Q: What surface of the target does this nanobody cover? The target is a DUF7124 domain-containing protein.

Target sequence: MSQSGGSTDMTLAFELSALKQLAKPGTAFAGARQWTEYVGVVSDEPTYVVTNFTRKRRIRQDFFSGPKSRADSLQSVKEQFDTERHVFVGIDDEDRELAERVDWEYLTLEAAAENADWEIAEADEPDPMPDEPERDDWP

Starting nanobody: QLQLVESGGGLVQAGGSMRLSCAASGSVGDYLSGWHRQAPGKQRELVAAIEREYIDYDDSVKGRFTISRDNTKNTVYLQMNSLKVEDTAVYYCARQSDSPDVLVYWGQGTQVTVSS

A model of the two together, with the target as the first chain:
Amino acid sequence: MSQSGGSTDMTLAFELSALKQLAKPGTAFAGARQWTEYVGVVSDEPTYVVTNFTRKRRIRQDFFSGPKSRADSLQSVKEQFDTERHVFVGIDDEDRELAERVDWEYLTLEAAAENADWEIAEADEPDPMPDEPERDDWP
Amino acid sequence: QLQLVESGGGLVQAGGSMRLSCAASGSVGDYLSGWHRQAPGKQRELVAAIEREYIDYDDSVKGRFTISRDNTKNTVYLQMNSLKVEDTAVYYCARQSDSPDVLVYWGQGTQVTVSS
Repeated sequence: MSQSGGSTDMTLAFELSALKQLAKPGTAFAGARQWTEYVGVVSDEPTYVVTNFTRKRRIRQDFFSGPKSRADSLQSVKEQFDTERHVFVGIDDEDRELAERVDWEYLTLEAAAENADWEIAEADEPDPMPDEPERDDWP
Repeated sequence: QLQLVESGGGLVQAGGSMRLSCAASGSVGDYLSGWHRQAPGKQRELVAAIEREYIDYDDSVKGRFTISRDNTKNTVYLQMNSLKVEDTAVYYCARQSDSPDVLVYWGQGTQVTVSS
């Protein structure tokens, strides 16, 4: 068995509602890049809901779930990003069942936050943006 | 791969009007589309966005600019009225991707120059 603590051979997807529960979602997203290769957001909400959230918090996604169901989006991401692990962070049993159906690993937001030392909060706060934009600011 | 072609830019006097068009090689109807602009020495900024019935504008253009689309022509428009010198920029059309490895399709840009 290989020693893989801290492996970057991972694709990480946040359910949007889970990401919204973090005190500093932009900071958490940028920090996750230190131990993931790809990170993005998946949601059944319309695209503008996701992009308004990510733009306001200066979150830079590595993949985007277009106007598709969450199941179709996770499957497409898995097909496109062939990393050793695909991890979905969600909140409830529906999210867990979704992850199992498309063969993604599942973590609750609480477990992910404990592992990564992220704070869960009740109100949104502005995040400082990591300031080296690689592309453009949409989305 | 989706292609976006802007047209309609050029020189206009302050207070004037101009309509930009963005012709897409594929559908725009169910996708988030937008117009961005980049003035000399500044970062590219979102000007207006449209997805189905959702429409949003940057505060600097509210009441003066109108985004719209024609799904039968796969075209997104930006009607710009009461133009100011500060609106001078290269204007880019964008559409969100439905493929996870491409985030946004961008057009080549069209120059809008507002003279006083």

A: It covers target P46 through N52, a loop from F63 to K68, a mostly helical patch from S76 to F81, and the terminal W138 and P139. All structures and outcomes here are computed predictions, judged at the interface, rather than measurements. Numbering is sequential along each chain, with no antibody scheme.

Q: How does binding shift, if at all, with the binder swap Y54->I?

A: Predicted binding shifts sharply downward. In CDR2, Y54 lies against target Y48 and hydrogen-bonds to target N52. Isoleucine has neither ring nor hydroxyl, which may explain why this candidate has no reliable placement.

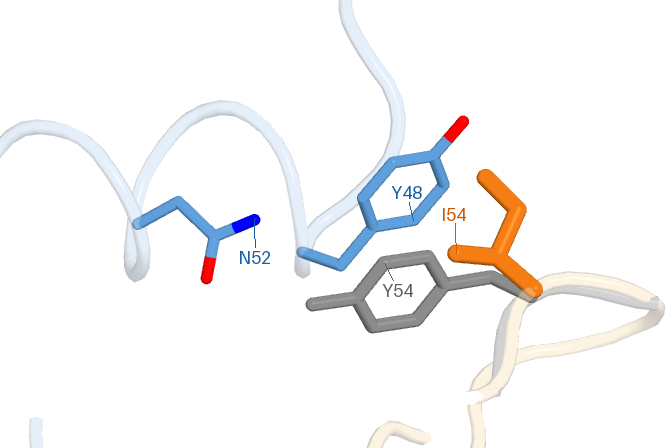
Y54->I overlaid on the earlier pose near target Y48 and N52, with the old side chain gray, the new one orange and target residues blue. Dashes in these pictures mark polar contacts in a single prediction; only those that persist from model to model count as bonds in the text.

Q: What do L32->Y, S33->M, P100->V and D101->V together do to affinity?

A: They raise predicted affinity, making this candidate the incumbent, the design that later swaps build on. In CDR1, Y32 keeps leucine's contacts with target T47, Y48, T51 and W138 and adds P139, while position 33 still only grazes W138. In CDR3, V100 keeps target S76, V77 and Q80 but loses F81, and position 101 stays against Q80. Binder Q96 loses target F64 and P139. A broader ring and less charge may help, but no swap can be credited alone.

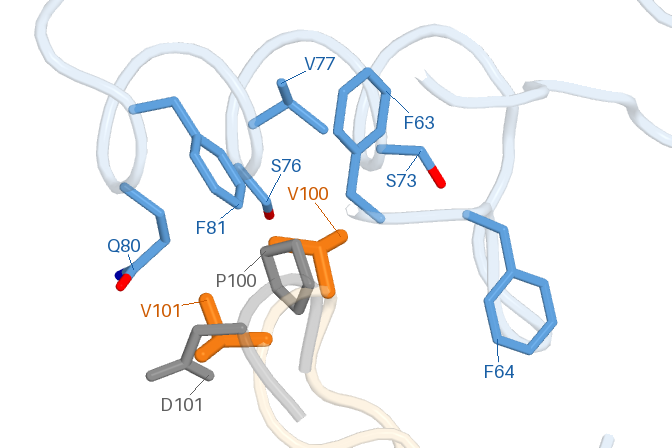
P100->V and D101->V near target S76, V77, Q80 and F81.

Q: Tell me what V102->N does to affinity.

A: It raises modelled affinity and is carried forward. Neither side chain at this CDR3 position steadily touches the target, and binder D98 loses its backbone hydrogen bond to target K68, so these contacts don't explain the gain.

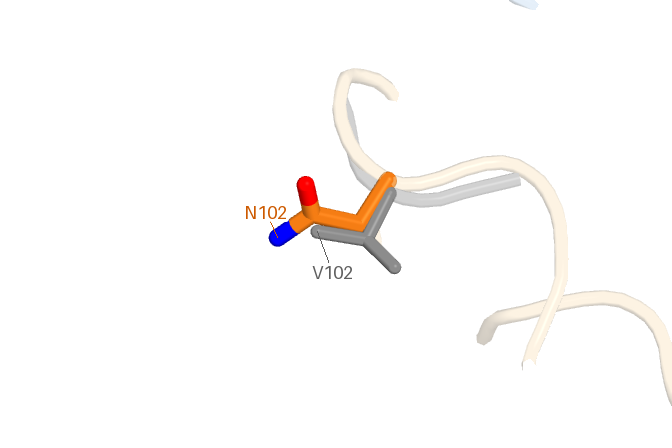
V102->N, with no target residue close enough to draw.

Q: Would a candidate with E51->L, Q96->V, D98->W and V101->Q be preferred over the incumbent?

A: No, the incumbent is predicted to bind far better, and the candidate cannot be placed with confidence. In CDR2, E51 hydrogen-bonds to the backbone of target T47 and Y48, while Q96 in CDR3 bonds to T47. Leucine and valine side chains cannot do this, a plausible part of the loss.

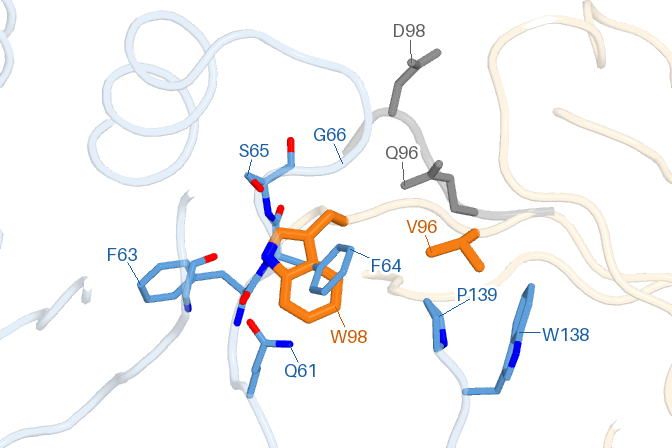
D98->W and Q96->V overlaid on the earlier pose near target F64, G66 and P139.

Q: How does binding shift with R52->G?

A: Predicted binding hardly shifts, so the incumbent stays. Neither residue at this CDR2 position makes a lasting target contact. A backbone hydrogen bond between binder V100 and target F64, present in the incumbent, disappears without evident cost.

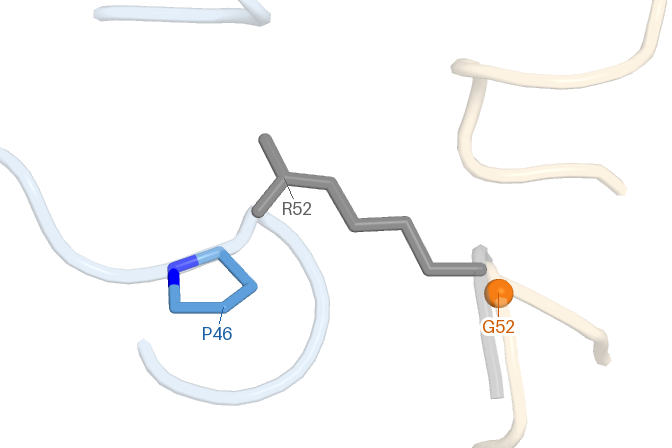
R52->G near target P46.

Q: What does Y54->L do to affinity?

A: It greatly reduces expected affinity, leaving no dependable pose. Like isoleucine, leucine is hydrophobic but offers no ring to target Y48 and no hydrogen bond to N52, suggesting that hydrophobicity alone is insufficient here.

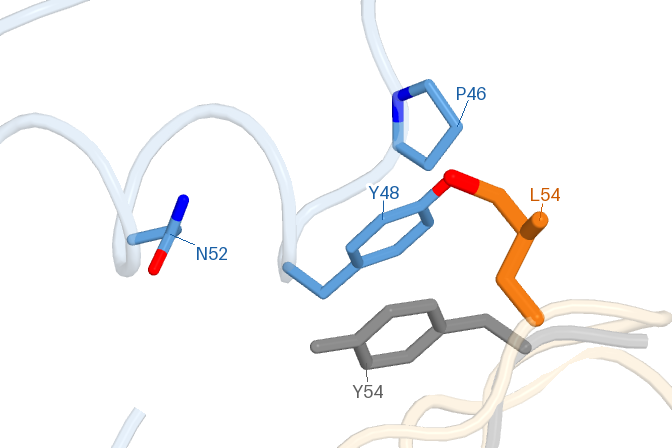
Y54->L near target P46, Y48 and N52.

Q: Tell me what Y32->P, M33->V, D98->W and V101->Y do.

A: They lower predicted affinity steeply, and no clear binding arrangement emerges. Proline removes the ring bridging the target's T47 region and its tail, and may distort CDR1. Tyrosine could also crowd target Q80 and F81, where the incumbent's V101 rests.

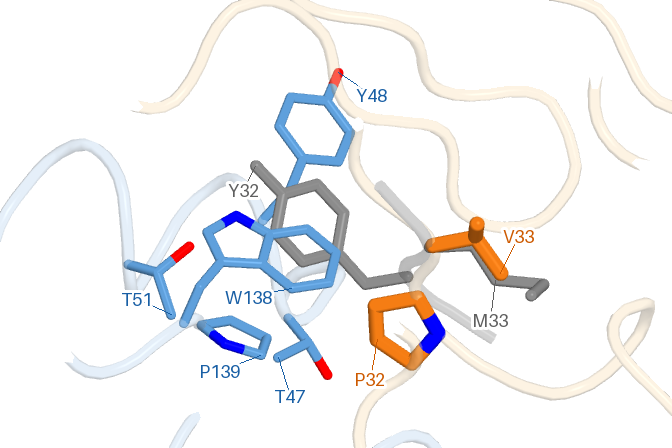
Y32->P and M33->V near target T47, Y48, T51 and W138.

Q: Would Y32->L, G34->W, Y54->N and V101->L be preferred?

A: No, modelled binding strongly favors the incumbent, and the candidate's position is uncertain. Binder G34 just brushes target W138, so tryptophan may not fit, and N54 lacks the ring that meets target Y48. Leucine at 32 makes contacts in the starting design, so it seems a less likely culprit.

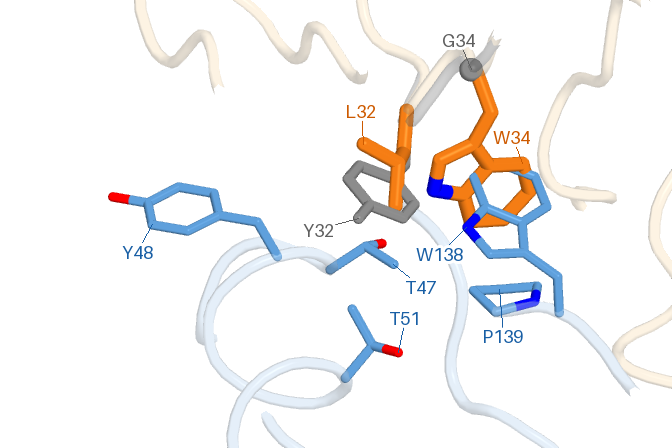
Y32->L and G34->W overlaid on the earlier pose near target Y48, W138 and P139.

Q: Which way does binding shift with D30->N, G34->S, V100->I and V101->M?

A: Far downward, in the prediction. Binder I100 adds target F63 but loses the backbone bond to F64, and M101 keeps target Q80 but loses F81. Positions 30 and 34 give up faint contacts with target P67 and W138. Binder A94 and V104 also leave W138, and Y32 leaves target T51, suggesting a widespread loosening.

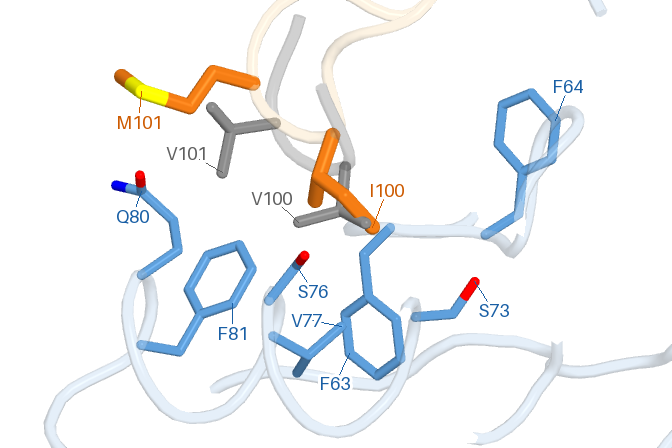
V100->I and V101->M near target F63, F64, Q80 and F81.

Q: What do E51->I, V101->Q, L103->H and V104->M do to affinity?

A: They reduce computed affinity severely, with no trustworthy placement. Isoleucine cannot supply E51's hydrogen bonds. Glutamine and histidine also bring polar groups to where binder V101 and L103 meet target F81 and F64, which may suit those rings poorly.

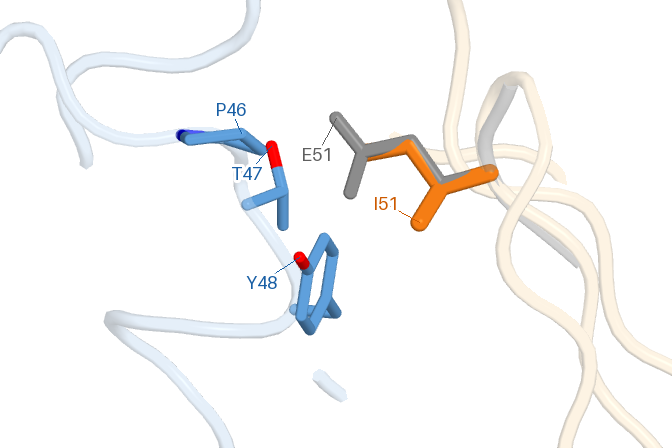
E51->I overlaid on the earlier pose near target P46, T47 and Y48.

Q: Tell me the effect of Y32->K, Y54->L, V100->D and L103->F.

A: Predicted affinity falls a long way, and the pose is unresolved. Y54->L does that alone, so this says little about the new charges or the larger side chain beside target F64.

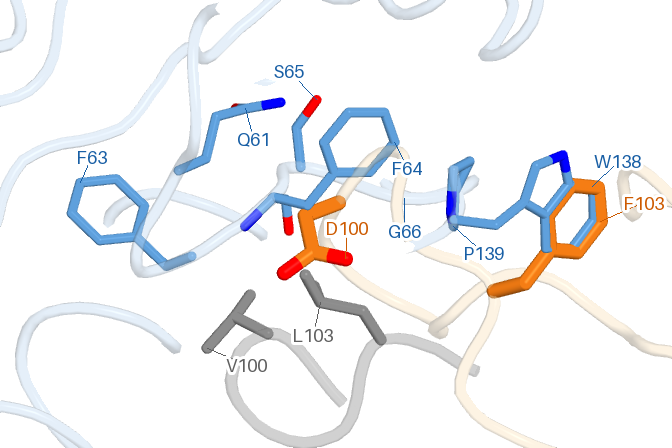
V100->D and L103->F overlaid on the earlier pose near target F63, F64 and W138.

Q: Would E51->D, V100->P, V101->D and V104->L beat the incumbent?

A: No, the incumbent is expected to bind far better, and the candidate finds no convincing fit. Aspartate keeps E51's charge but may be too short to reach the backbone of target T47 and Y48. Positions 100 and 101 also revert to their starting residues, and V104 changes beside target W138, so the cause isn't isolated.

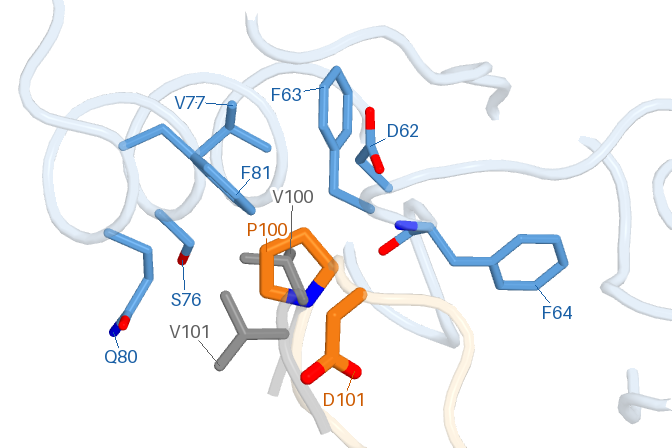
V100->P and V101->D overlaid on the earlier pose near target F64, V77, Q80 and F81.

Q: How does binding shift with Y32->N, E51->Y, S97->T and V100->L?

A: Modelled binding drops sharply, without a settled pose. Binder Y32 and E51 both lie against target T47 and Y48, so losing the ring and the carboxylate together could undo that patch. Binder S97 only skims target P67.

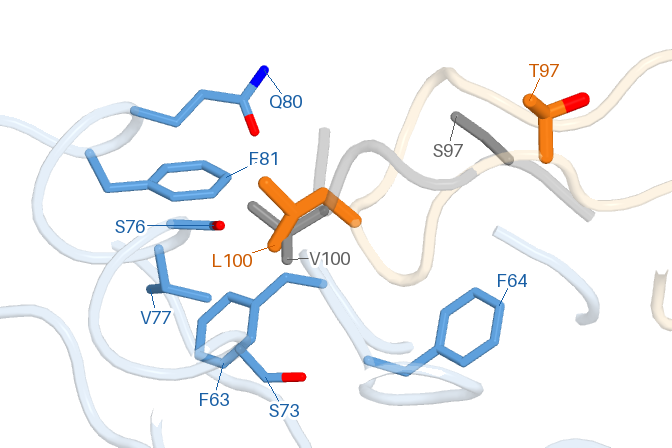
V100->L and S97->T near target F64, S76 and V77.

Q: What do Y32->Q, M33->F, E51->F and D98->W do to affinity?

A: They greatly reduce predicted affinity, and the new contacts can't be assigned. Binder M33 and D98 hardly meet the target, and adding rings there apparently cannot offset losing Y32's packing and E51's hydrogen bonds.

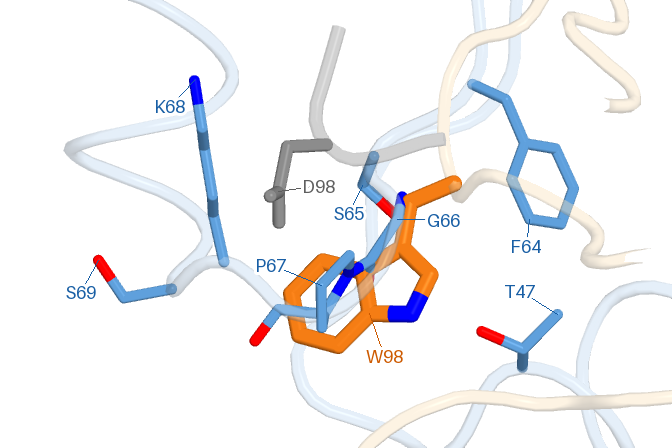
D98->W overlaid on the earlier pose near target G66, P67 and K68.

Q: Tell me what Q96->W does to affinity.

A: It lowers computed affinity drastically, leaving no credible placement. Binder Q96 both rests on target T47 and hydrogen-bonds to it. The rigid indole is probably too bulky to reproduce that fit.

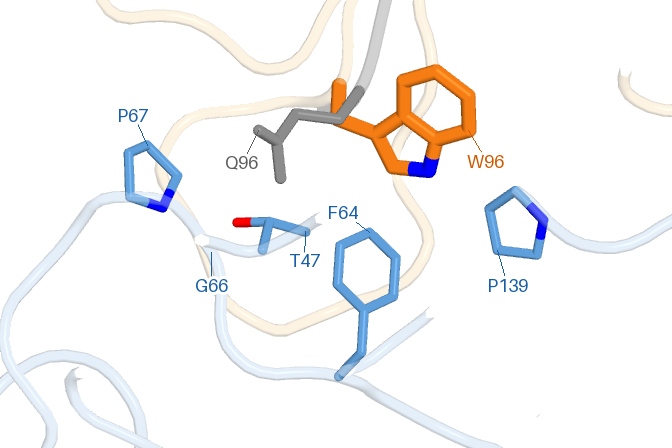
Q96->W near target T47, F64 and P139.

Q: Would V100->D be preferred for engaging the target?

A: No, the incumbent's predicted binding is far better. Binder V100 sits against target S76 and V77, with its backbone bonded to F64. Aspartate loses these contacts and merely grazes target F63, while binder Y32 loses target P139. Burying a charge in this partly nonpolar patch is probably costly.

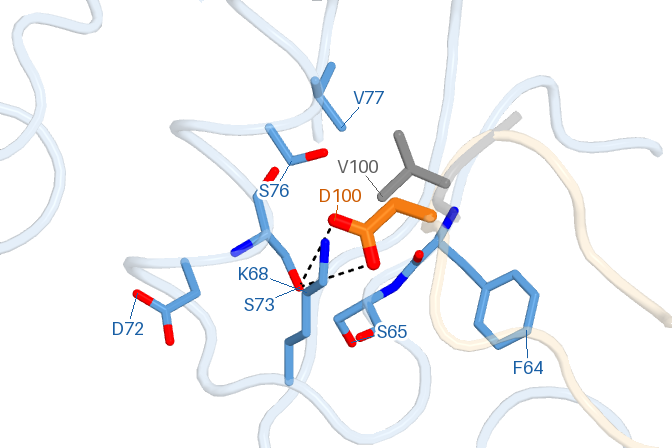
V100->D near target F64, S76 and V77.

Q: How does binding shift with Y32->E, R52->G, Y54->F and A94->V?

A: Expected binding shifts far downward, and the pose becomes unreliable. R52->G is about neutral alone, which points toward the others. Glutamate replaces a well-packed ring, phenylalanine lacks the hydroxyl for target N52, and valine may crowd target W138.

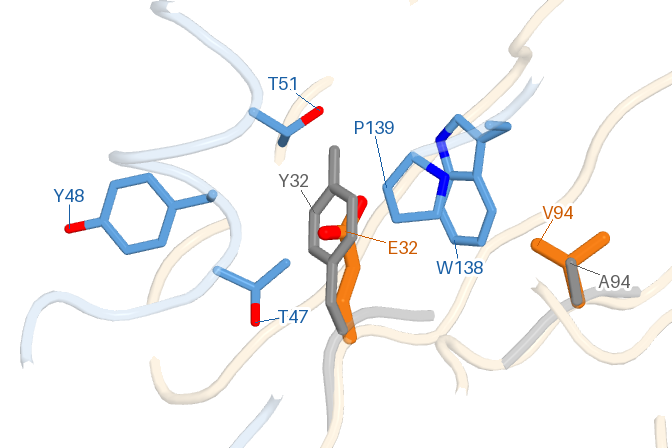
Y32->E and A94->V overlaid on the earlier pose near target Y48, W138 and P139.

Q: Which design comes out best overall?

A: The one carrying L32->Y, S33->M, P100->V, D101->V and V102->N. It is predicted to bind far better than the start, with moderate confidence in its interface.

Final sequence: QLQLVESGGGLVQAGGSMRLSCAASGSVGDYYMGWHRQAPGKQRELVAAIEREYIDYDDSVKGRFTISRDNTKNTVYLQMNSLKVEDTAVYYCARQSDSVVNLVYWGQGTQVTVSS

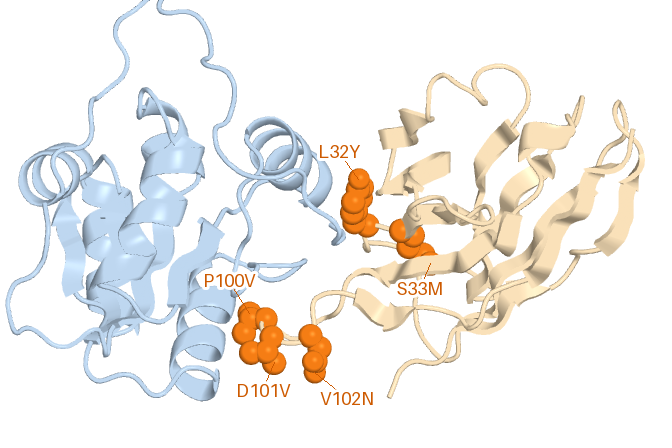
The final complex, with the target pale blue, the binder pale orange and side chains that differ from the start as orange spheres.

Q: What does this target want from a binder?

A: Around target T47 and Y48, the predictions favor aromatic packing combined with hydrogen bonds: binder Y54 reaching target N52, Q96 bonding to T47, E51 meeting the backbone, and Y32 bridging to the target's tail. Single swaps support Y54 and Q96, whereas the case for Y32 and E51 rests on combined ones.

Elsewhere they favor compact nonpolar side chains: binder V100 against target S76 and V77, V101 against Q80 and F81, L103 against F64, and A94 and V104 against W138. Away from direct contact, they prefer asparagine to valine at binder position 102. They disfavor aliphatic replacements at 54, tryptophan at 96 and aspartate at 100.